# Antibody contacts on the strands of a DUF1934 family protein

The site on this DUF1934 family protein from Bacilli bacterium posed a mixed chemical problem. Its strands placed isoleucines and tyrosines among lysines, histidines and acidic groups, so an antibody Fv had to cover nonpolar surface while accommodating nearby charges. All structures and binding changes were computed, not measured.

Target: MSLSIEIKFKMIISHDTQKMEIDFIETGSKYHKNNKTYLKFKEPIIDTNEYNDLTLICSNDAITIIRNGKMRMHQHFYLHEFTTGYYTNEYITTEIKTYTNEYQFTNDFLYLDYDLYIEENKIGRYQMEVRIKGVDYEQGIPITSED

Starting Fv: VH: EVQLVQSGPELKKPGASVKVSCKASGYSVRGDDLNWVRQAPGQGLEWMGWIIMGDGDPTYADDFKGRFVFSLDTSVSTAYLQISSLKAEDTAVYYCERAFGIDNWGQGTLVTVSS VL: DIQVTQSPSSLSASVGDRVTITCITSTDIDSFLNWYQQKPGKVPKLLISGATYLQPGVPSRFSGSGSGTDFTLTISSLQPEDVATYYCLQINPEGGTFGQGTKVEIK

Predicted starting complex, target first:
């Protein structure tokens, strides 16, 4: 069964000496299937009114990220492993690789730290943090609770 | 070059088992998703499910829960479809296909179940 | 599993005609829909992923549109080499379902 949630998302992207931070708060949904937790929410695209649709599929030692929108991504992450995934835009589909440095997933918190590679070149390090709260609606006014 | 090479055709009697292989080459398979697709003679495509080439985690379509088992041998980059208790209606071409990203299909494996 | 209804089941059109094929899903699947072409005796080929993204090497006369539950494949000017059966596939993180297929023929 699906639960309405509030997502507080933070990402630190490190490229050589440059660092970018992305954060946002959005509503989304959470459900469980086959011992996995599914988190679905919209990701705002900076300097636009557009969104990507994000699906995070979380288990104790693995996570899958599916991004759908202007940029599409499909990637499985296994702790301390290189894995192959895909990046697609309207012109090209290309293979990507990630190495997962750290992954933590609890009832209300998710952390993922990985290195991204394209054609054997390290593109950057990504540190993602997701905080999750349940949201129940009553007469159009959200009822929010911590864990 | 990226290739999915399937095992050859099979002729089986009802009640037997068959194991179809799909060997992936020409790319790094760890983390790729592989679909299994069935096509009975003169019929449409049926999605049977997929397997993740990392941990071997399978997902099955409802109609393929039971006698159909996906498995993986990562040491040889090979996925397997095993069908037990074969029935005449299992006669079909079975395809493996990369589920996401760059599309590649295996050549198909004809399984014929006949008395 | 999600139901997928593809229509028409077959069609016949002249070279140069605009052809449309539709898929309707039982639930909202965002844009998790692919379109495939299968020529007689051949393995299927992915034309469009994510409802709208044309695959490399696919002619620009093919386009996809839609999101949610209603999806369309369009061939803007039908060519003789487009004689094939076309399938949509709903494929989201939870699983997949093919449409029944649309056989396209030249008059």
């Amino acid at each position: 069964m699906s639960l309405s949630i509030e997502i507080k998302f933070k990402m630190i992207i490190s490229h050589d000496t440059q660092k970018m931070e992305i954060d946002f708060i959005e509503t989304g949904s959470k459900y469980h299937k086959n011992n996995k937790t599914y988190l679905k929410f919209k990701e705002p695209i900076i300097d636009t009114n557009e969104y990507n649709d994000l699906t995070l599929i979380c288990s104790n030692d693995a996570i899958t990220i599916i991004r759908n929108g202007k940029m599409r991504m499909h990637q499985h992450f296994y702790l301390h492993e290189f894995t192959t995934g895909y990046y697609t835009n309207e012109y090209i589909t290309t293979e990507i690789k990630t190495y997962t440095n750290e992954y933590q997933f609890t009832n209300d918190f998710l952390y993922l730290d990985y290195d991204l590679y394209i054609e054997e070149n390290k593109i950057g390090r990504y540190q993602m943090e997701v905080r999750i709260k349940g949201v129940d609606y009553e007469q159009g006014i959200p009822i929010t609770s911590e864990d | 070059e990226v290739q999915l090479v399937q095992s050859g055709p099979e002729l089986k009697k009802p009640g037997a088992s068959v194991k179809v292989s799909c060997k992936a080459s020409g790319y790094s398979v760890r983390g790729d998703d592989l679909n299994w697709v069935r096509q009975a003679p003169g019929q449409g495509l049926e999605w049977m499910g997929w397997i993740i080439m990392g941990d071997g985690d399978p997902t099955y379509a409802d109609d393929f829960k039971g006698r159909f088992v996906f498995s993986l041998d990562t040491s040889v980059s090979t996925a397997y479809l095993q069908i037990s208790s074969l029935k005449a209606e299992d006669t079909a071409v079975y395809y493996c296909e990369r589920a996401f990203g760059i599309d590649n299909w295996g050549q198909g494996t004809l399984v014929t179940v006949s008395s | 599993d999600i139901q997928v209804t593809q229509s028409p089941s077959s069609l016949s059109a002249s070279v140069g005609d605009r052809v449309t094929i539709t898929c309707i899903t039982s639930t909202d699947i965002d844009s998790f829909l692919n379109w495939y072409q299968q020529k007689p005796g051949k393995v299927p080929k992915l034309l469009i992923s994510g409802a709208t993204y044309l695959q490399p090497g696919v002619p620009s006369r093919f386009s996809g549109s839609g999101s949610g539950t209603d999806f369309t494949l369009t061939i803007s000017s039908l060519q003789p080499e487009d004689v094939a059966t076309y399938y949509c596939l709903q494929i989201n993180p939870e699983g997949g379902t093919f449409g029944q297929g649309t056989k396209v023929e030249i008059k």

Residues are numbered sequentially along each chain. H: and L: mark the heavy and light chains, and unprefixed residues belong to the target. Each variant was built on, and compared with, the best design so far, called the incumbent.

## CDR-H1 and the light-chain loops

The first variant was H:S28D/L:F32W. H:Ser28 had hydrogen-bonded to Thr84, and L:Phe32 had rested against Ile66 and Asn68. Carrying both mutations, the binder formed a stronger predicted interaction and became the incumbent. The pose shifted: H:Asp28 only grazed the target, while L:Trp32 kept the old contacts and reached Asp53. The larger ring may have covered more surface, although the pair did not isolate its effect.

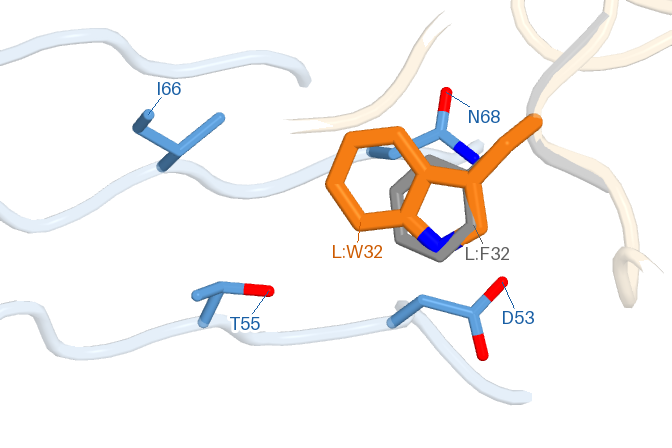
L:F32W near Asp53, Thr55, Ile66 and Asn68, with the old binder overlaid on the new pose, the old side chain gray, the new one orange and target residues blue. The close-ups each come from a single predicted structure, whose polar contacts are dashed; the discussion ignores those that don't recur across predictions.

L:E94P replaced a CDR-L3 glutamate that hydrogen-bonded to Tyr31 and, in this pose, paired with Lys40. It yielded a tighter modelled binder and was retained. L:Pro94 lay against Tyr31 and Tyr38, while L:Asn92 and the L:Pro93 backbone formed hydrogen bonds to Lys40. Proline probably suited the aromatic surface and steadied the loop.

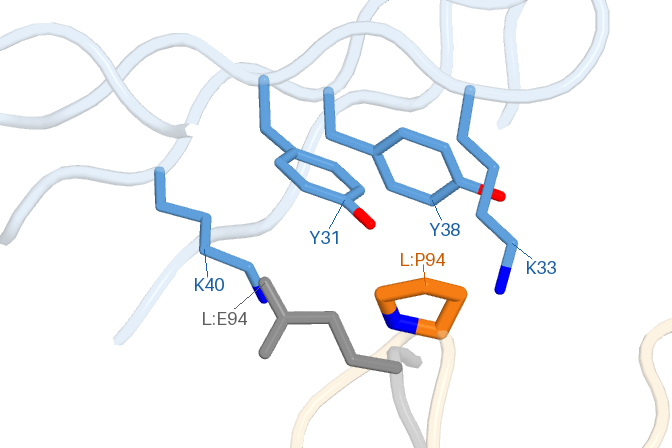
L:E94P with Tyr31, Lys33, Tyr38 and Lys40.

## The histidine pair and neighboring strands

H:D33Q altered a CDR-H1 aspartate that hydrogen-bonded to His74 and His76. Bearing this substitution, the binder was predicted to bind with about the same strength, and the incumbent stood. Glutamine made only glancing contact with Ile66 and His74, suggesting that the histidine bonds offered little net benefit.

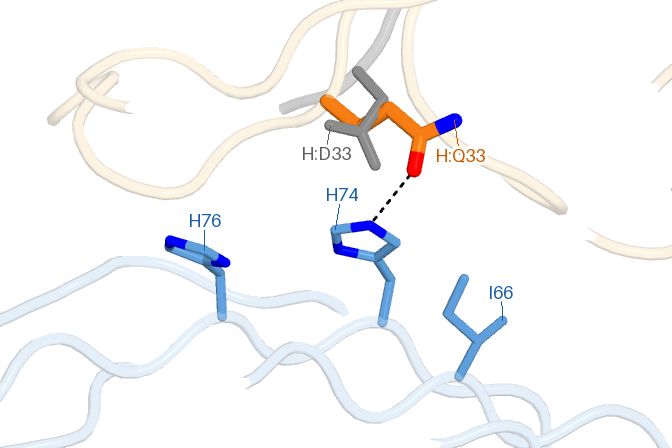
H:D33Q with Ile66, His74 and His76.

L:Y53I/L:N92T changed a CDR-L2 tyrosine that lay on Gly69 and Lys70, bonding to the latter's backbone, and the asparagine bonded to Lys40. Predicted binding deteriorated, and the pair was dropped. L:Ile53 kept the packing without the hydrogen bond, and L:Thr92 scarcely reached Lys40. Either loss could have contributed.

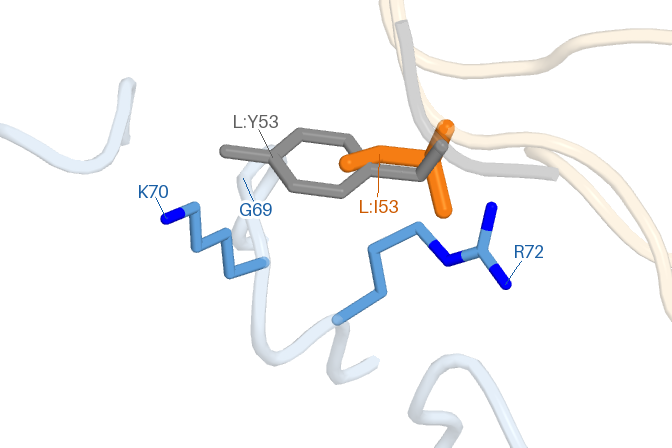
L:Y53I with Gly69, Lys70 and Arg72.

H:D33F returned to the aspartate facing His74 and His76. In the model, it left the binder better at binding and was carried forward. The ring settled against Ile57, and the H:Gly31 backbone took up a hydrogen bond to His74. Phenylalanine apparently exploited a nonpolar surface that neither aspartate nor glutamine had engaged.

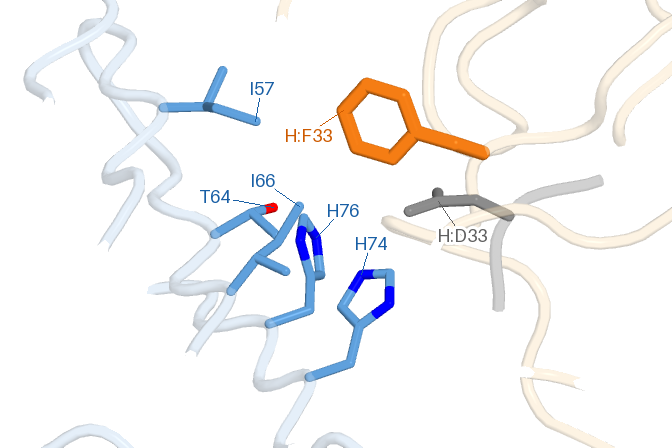
H:D33F with Ile57, Thr64, Ile66, His74 and His76.

H:F33Y/L:P94E added a hydroxyl to the ring on Ile57 and replaced the proline on Tyr31 and Tyr38. This variant's computed interaction was weaker than the incumbent's, and it was discarded. H:Tyr33 contacted Ile66 and His74 instead of Ile57, and L:Glu94 regained its bonds to Tyr31 and Lys40. The decline fitted the earlier preference for proline, leaving tyrosine's own effect unresolved.

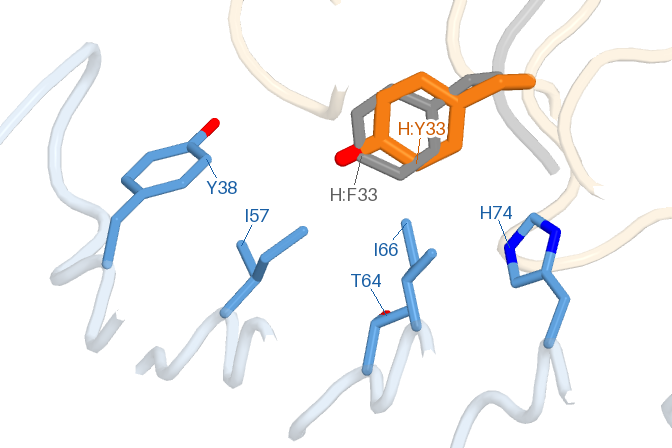
H:F33Y with Tyr38, Ile57, Thr64, Ile66 and His74.

## CDR-L3, CDR-L1 and the Thr84 edge

L:P93S replaced a proline that sat on Thr55 and bonded to Lys40 through its backbone. It yielded a far looser predicted binder and was rejected. The Fv adopted a different pose, in which L:Ser93 merely brushed Ser2. The proline ring may have held CDR-L3 in the shape needed to fit these strands.

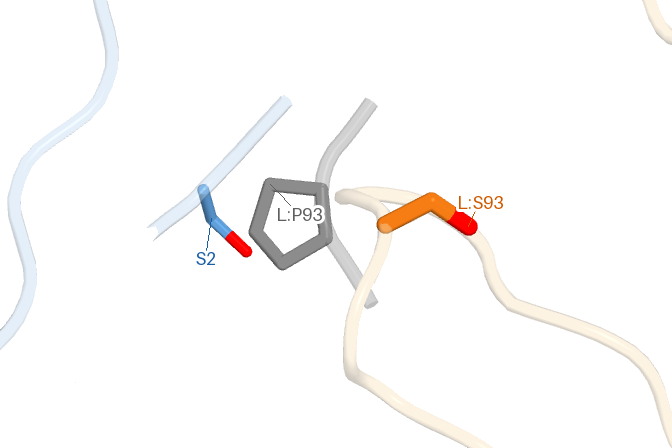
L:P93S with Ser2, the old binder overlaid on the new pose.

L:D30Y/L:S31N changed adjacent CDR-L1 residues. L:Asp30 had formed a salt bridge with Lys42, close to the like-charged Asp53, and L:Ser31 had hydrogen-bonded to Asp53 and Asn68. The variant was predicted to bind less strongly and was not kept. L:Tyr30 lay against Lys42 and Asp53, while L:Asn31 still bonded to Asp53 and Asn68. The lost salt bridge or the added bulk could have been responsible.

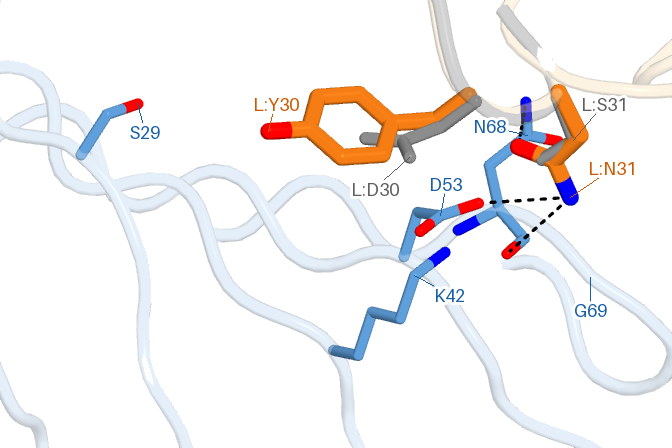
L:D30Y/L:S31N with Ser29, Lys42, Asp53, Asn68 and Gly69.

H:D28H altered an aspartate that only skimmed Thr83 and Thr84. Modelled binding persisted essentially unchanged, so aspartate stayed. Histidine rested on Thr83, but this peripheral contact apparently added little.

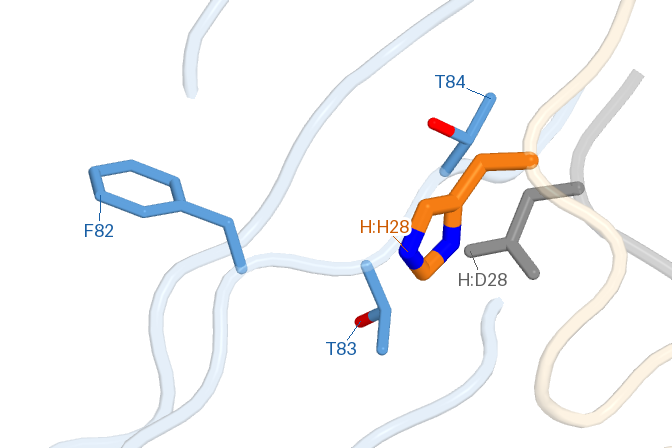
H:D28H with Phe82, Thr83 and Thr84.

## Arg72 and the rim of the interface

L:G50A/L:Y53P changed two CDR-L2 residues. L:Gly50 had hardly met Asn68, and L:Tyr53 now lay across Gly69, Lys70 and Arg72. In the model, the pair improved binding and gave a new incumbent. L:Ala50 packed against Asn68 and Arg72, and L:Pro53 against Arg72 alone. The added methyl may have filled a gap, and both mutations may have stiffened the loop, but neither was tested separately.

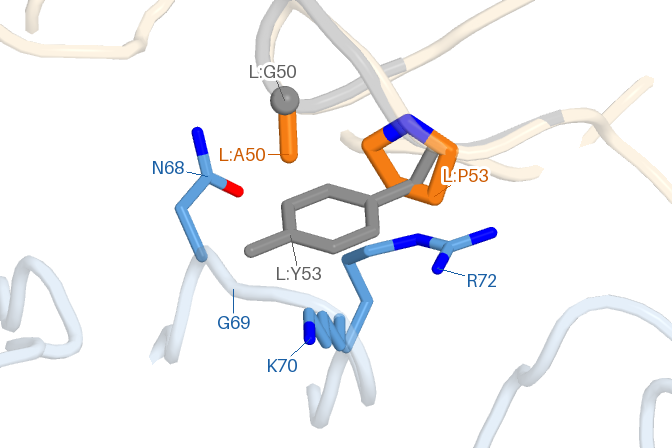
L:G50A/L:Y53P with Asn68, Gly69, Lys70 and Arg72.

H:D28E lengthened the acidic side chain at the fringe of Thr83 and Thr84. The predicted interaction roughly matched that of the incumbent, which remained in place. Glutamate reached Thr84 but formed no salt bridge, plausibly leaving its extra length of little use.

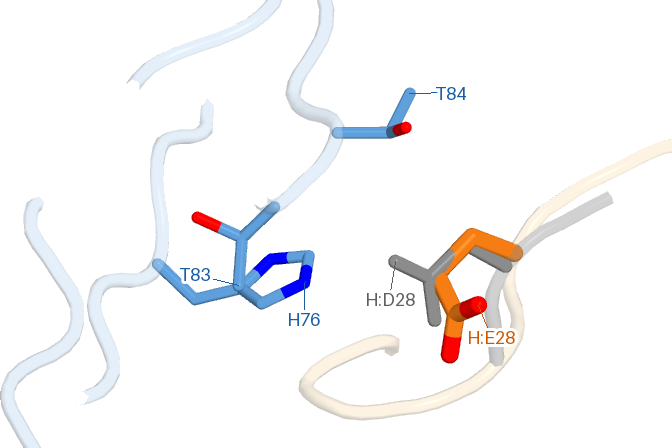
H:D28E with His76, Thr83 and Thr84.

H:T59N/L:P53D replaced a CDR-H2 threonine bonded to Lys33 and the proline on Arg72. It yielded a looser modelled binder and was set aside. H:Asn59 preserved the Lys33 contacts, and L:Asp53 formed a salt bridge with Arg72. That charge pair may not have repaid the loss of proline, although the heavy-chain mutation could also have mattered, since H:Asp57 lost contact with Asn34.

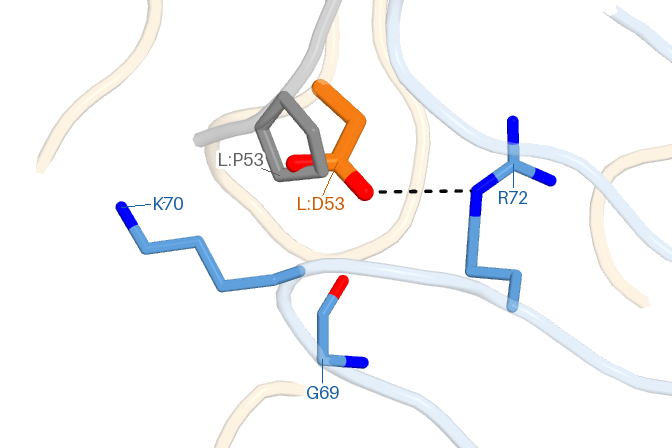
L:P53D with Gly69, Lys70 and Arg72.

L:S31Q enlarged the serine bonded to Asp53 and Asn68. The binder was predicted to bind less strongly, and serine was kept. Glutamine retained those partners and added a bond to the Tyr51 backbone, while L:Pro56 lost contact with Thr88 and L:Pro93 with Tyr38. As with asparagine, a larger amide may have disturbed the surrounding fit.

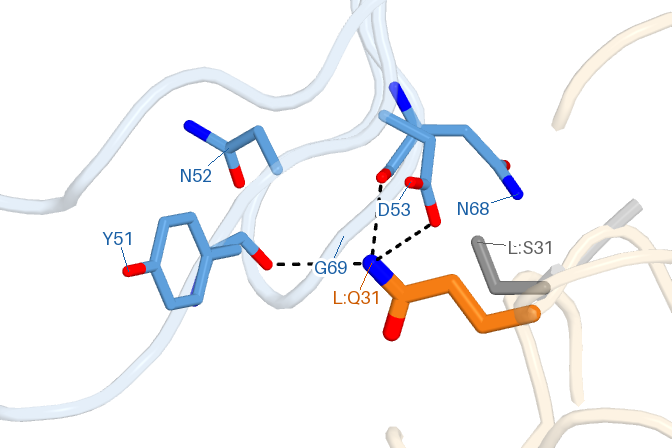
L:S31Q with Tyr51, Asn52, Asp53, Asn68 and Gly69.

H:D28S restored the starting residue in place of the aspartate near Thr83 and Thr84. Computed binding was about unchanged, and the incumbent stood. Serine only grazed Thr84 and did not recover its original hydrogen bonds. This tolerance suggested that L:Trp32 had supplied the first variant's gain, although the background had since changed.

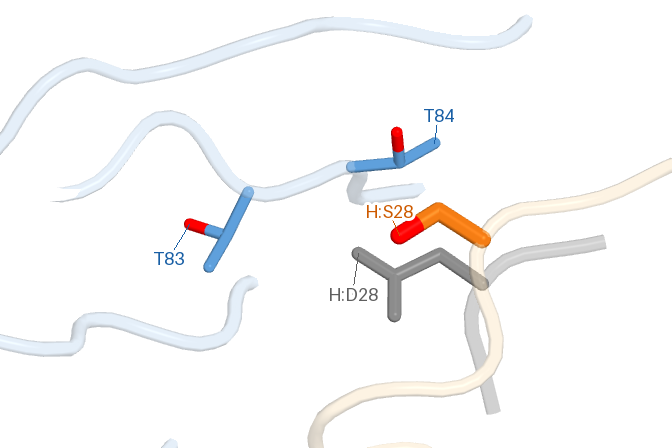
H:D28S with Thr83 and Thr84.

L:P56W replaced a CDR-L2 proline nestled against Thr88, Tyr91 and Ile92. In the model, it left the binder worse at binding and was not adopted. Tryptophan made only marginal contact with Tyr91, probably because it was too large to sit where proline had.

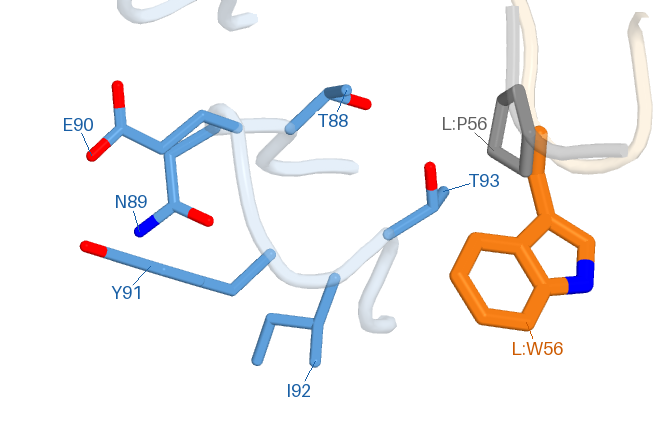
L:P56W with Thr88, Asn89, Glu90, Tyr91, Ile92 and Thr93.

## The assembled interface

The best design carried H:S28D/H:D33F/L:F32W/L:G50A/L:Y53P/L:E94P. It was predicted to bind far better than the starting Fv, with a confidently modelled interface.

Final Fv: VH: EVQLVQSGPELKKPGASVKVSCKASGYDVRGDFLNWVRQAPGQGLEWMGWIIMGDGDPTYADDFKGRFVFSLDTSVSTAYLQISSLKAEDTAVYYCERAFGIDNWGQGTLVTVSS VL: DIQVTQSPSSLSASVGDRVTITCITSTDIDSWLNWYQQKPGKVPKLLISAATPLQPGVPSRFSGSGSGTDFTLTISSLQPEDVATYYCLQINPPGGTFGQGTKVEIK

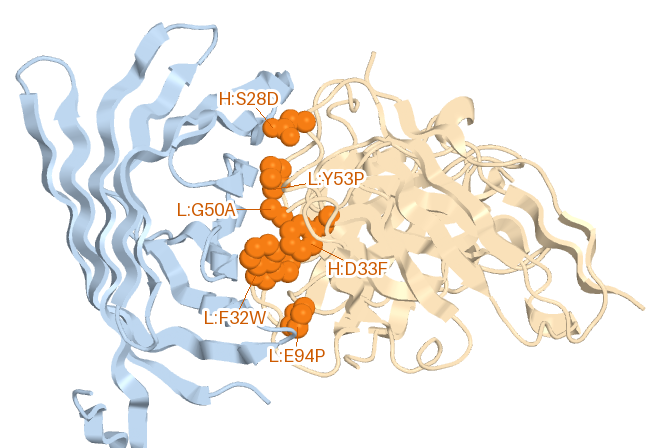
The final complex, with the target pale blue, the binder pale orange and side chains that differ from the start as orange spheres.

## Side-chain preferences of the site

The predictions favored aromatic rings on the strands, with H:Phe33 on Ile57 and, less directly tested, L:Trp32 spanning Asp53 to Asn68. Around them they favored compact residues: L:Pro93 and L:Pro94 against Thr55, Tyr38 and Tyr31, the L:Ala50/L:Pro53 pair at Arg72, L:Pro56 by Tyr91, and a small polar L:Ser31 at Asp53 and Asn68.

The favored design also kept L:Asn92 bonded to Lys40 and salt bridges from L:Asp30 to Lys42, H:Arg30 to Glu81, and H:Asp55 and H:Asp57 to Lys36, although none was tested alone. Heavy-chain position 28 tolerated every residue tried.

Above all, the predictions argued against replacing L:Pro93. They also disfavored enlarging L:Ser31 or L:Pro56, and variants that traded a well-packed proline for a salt bridge.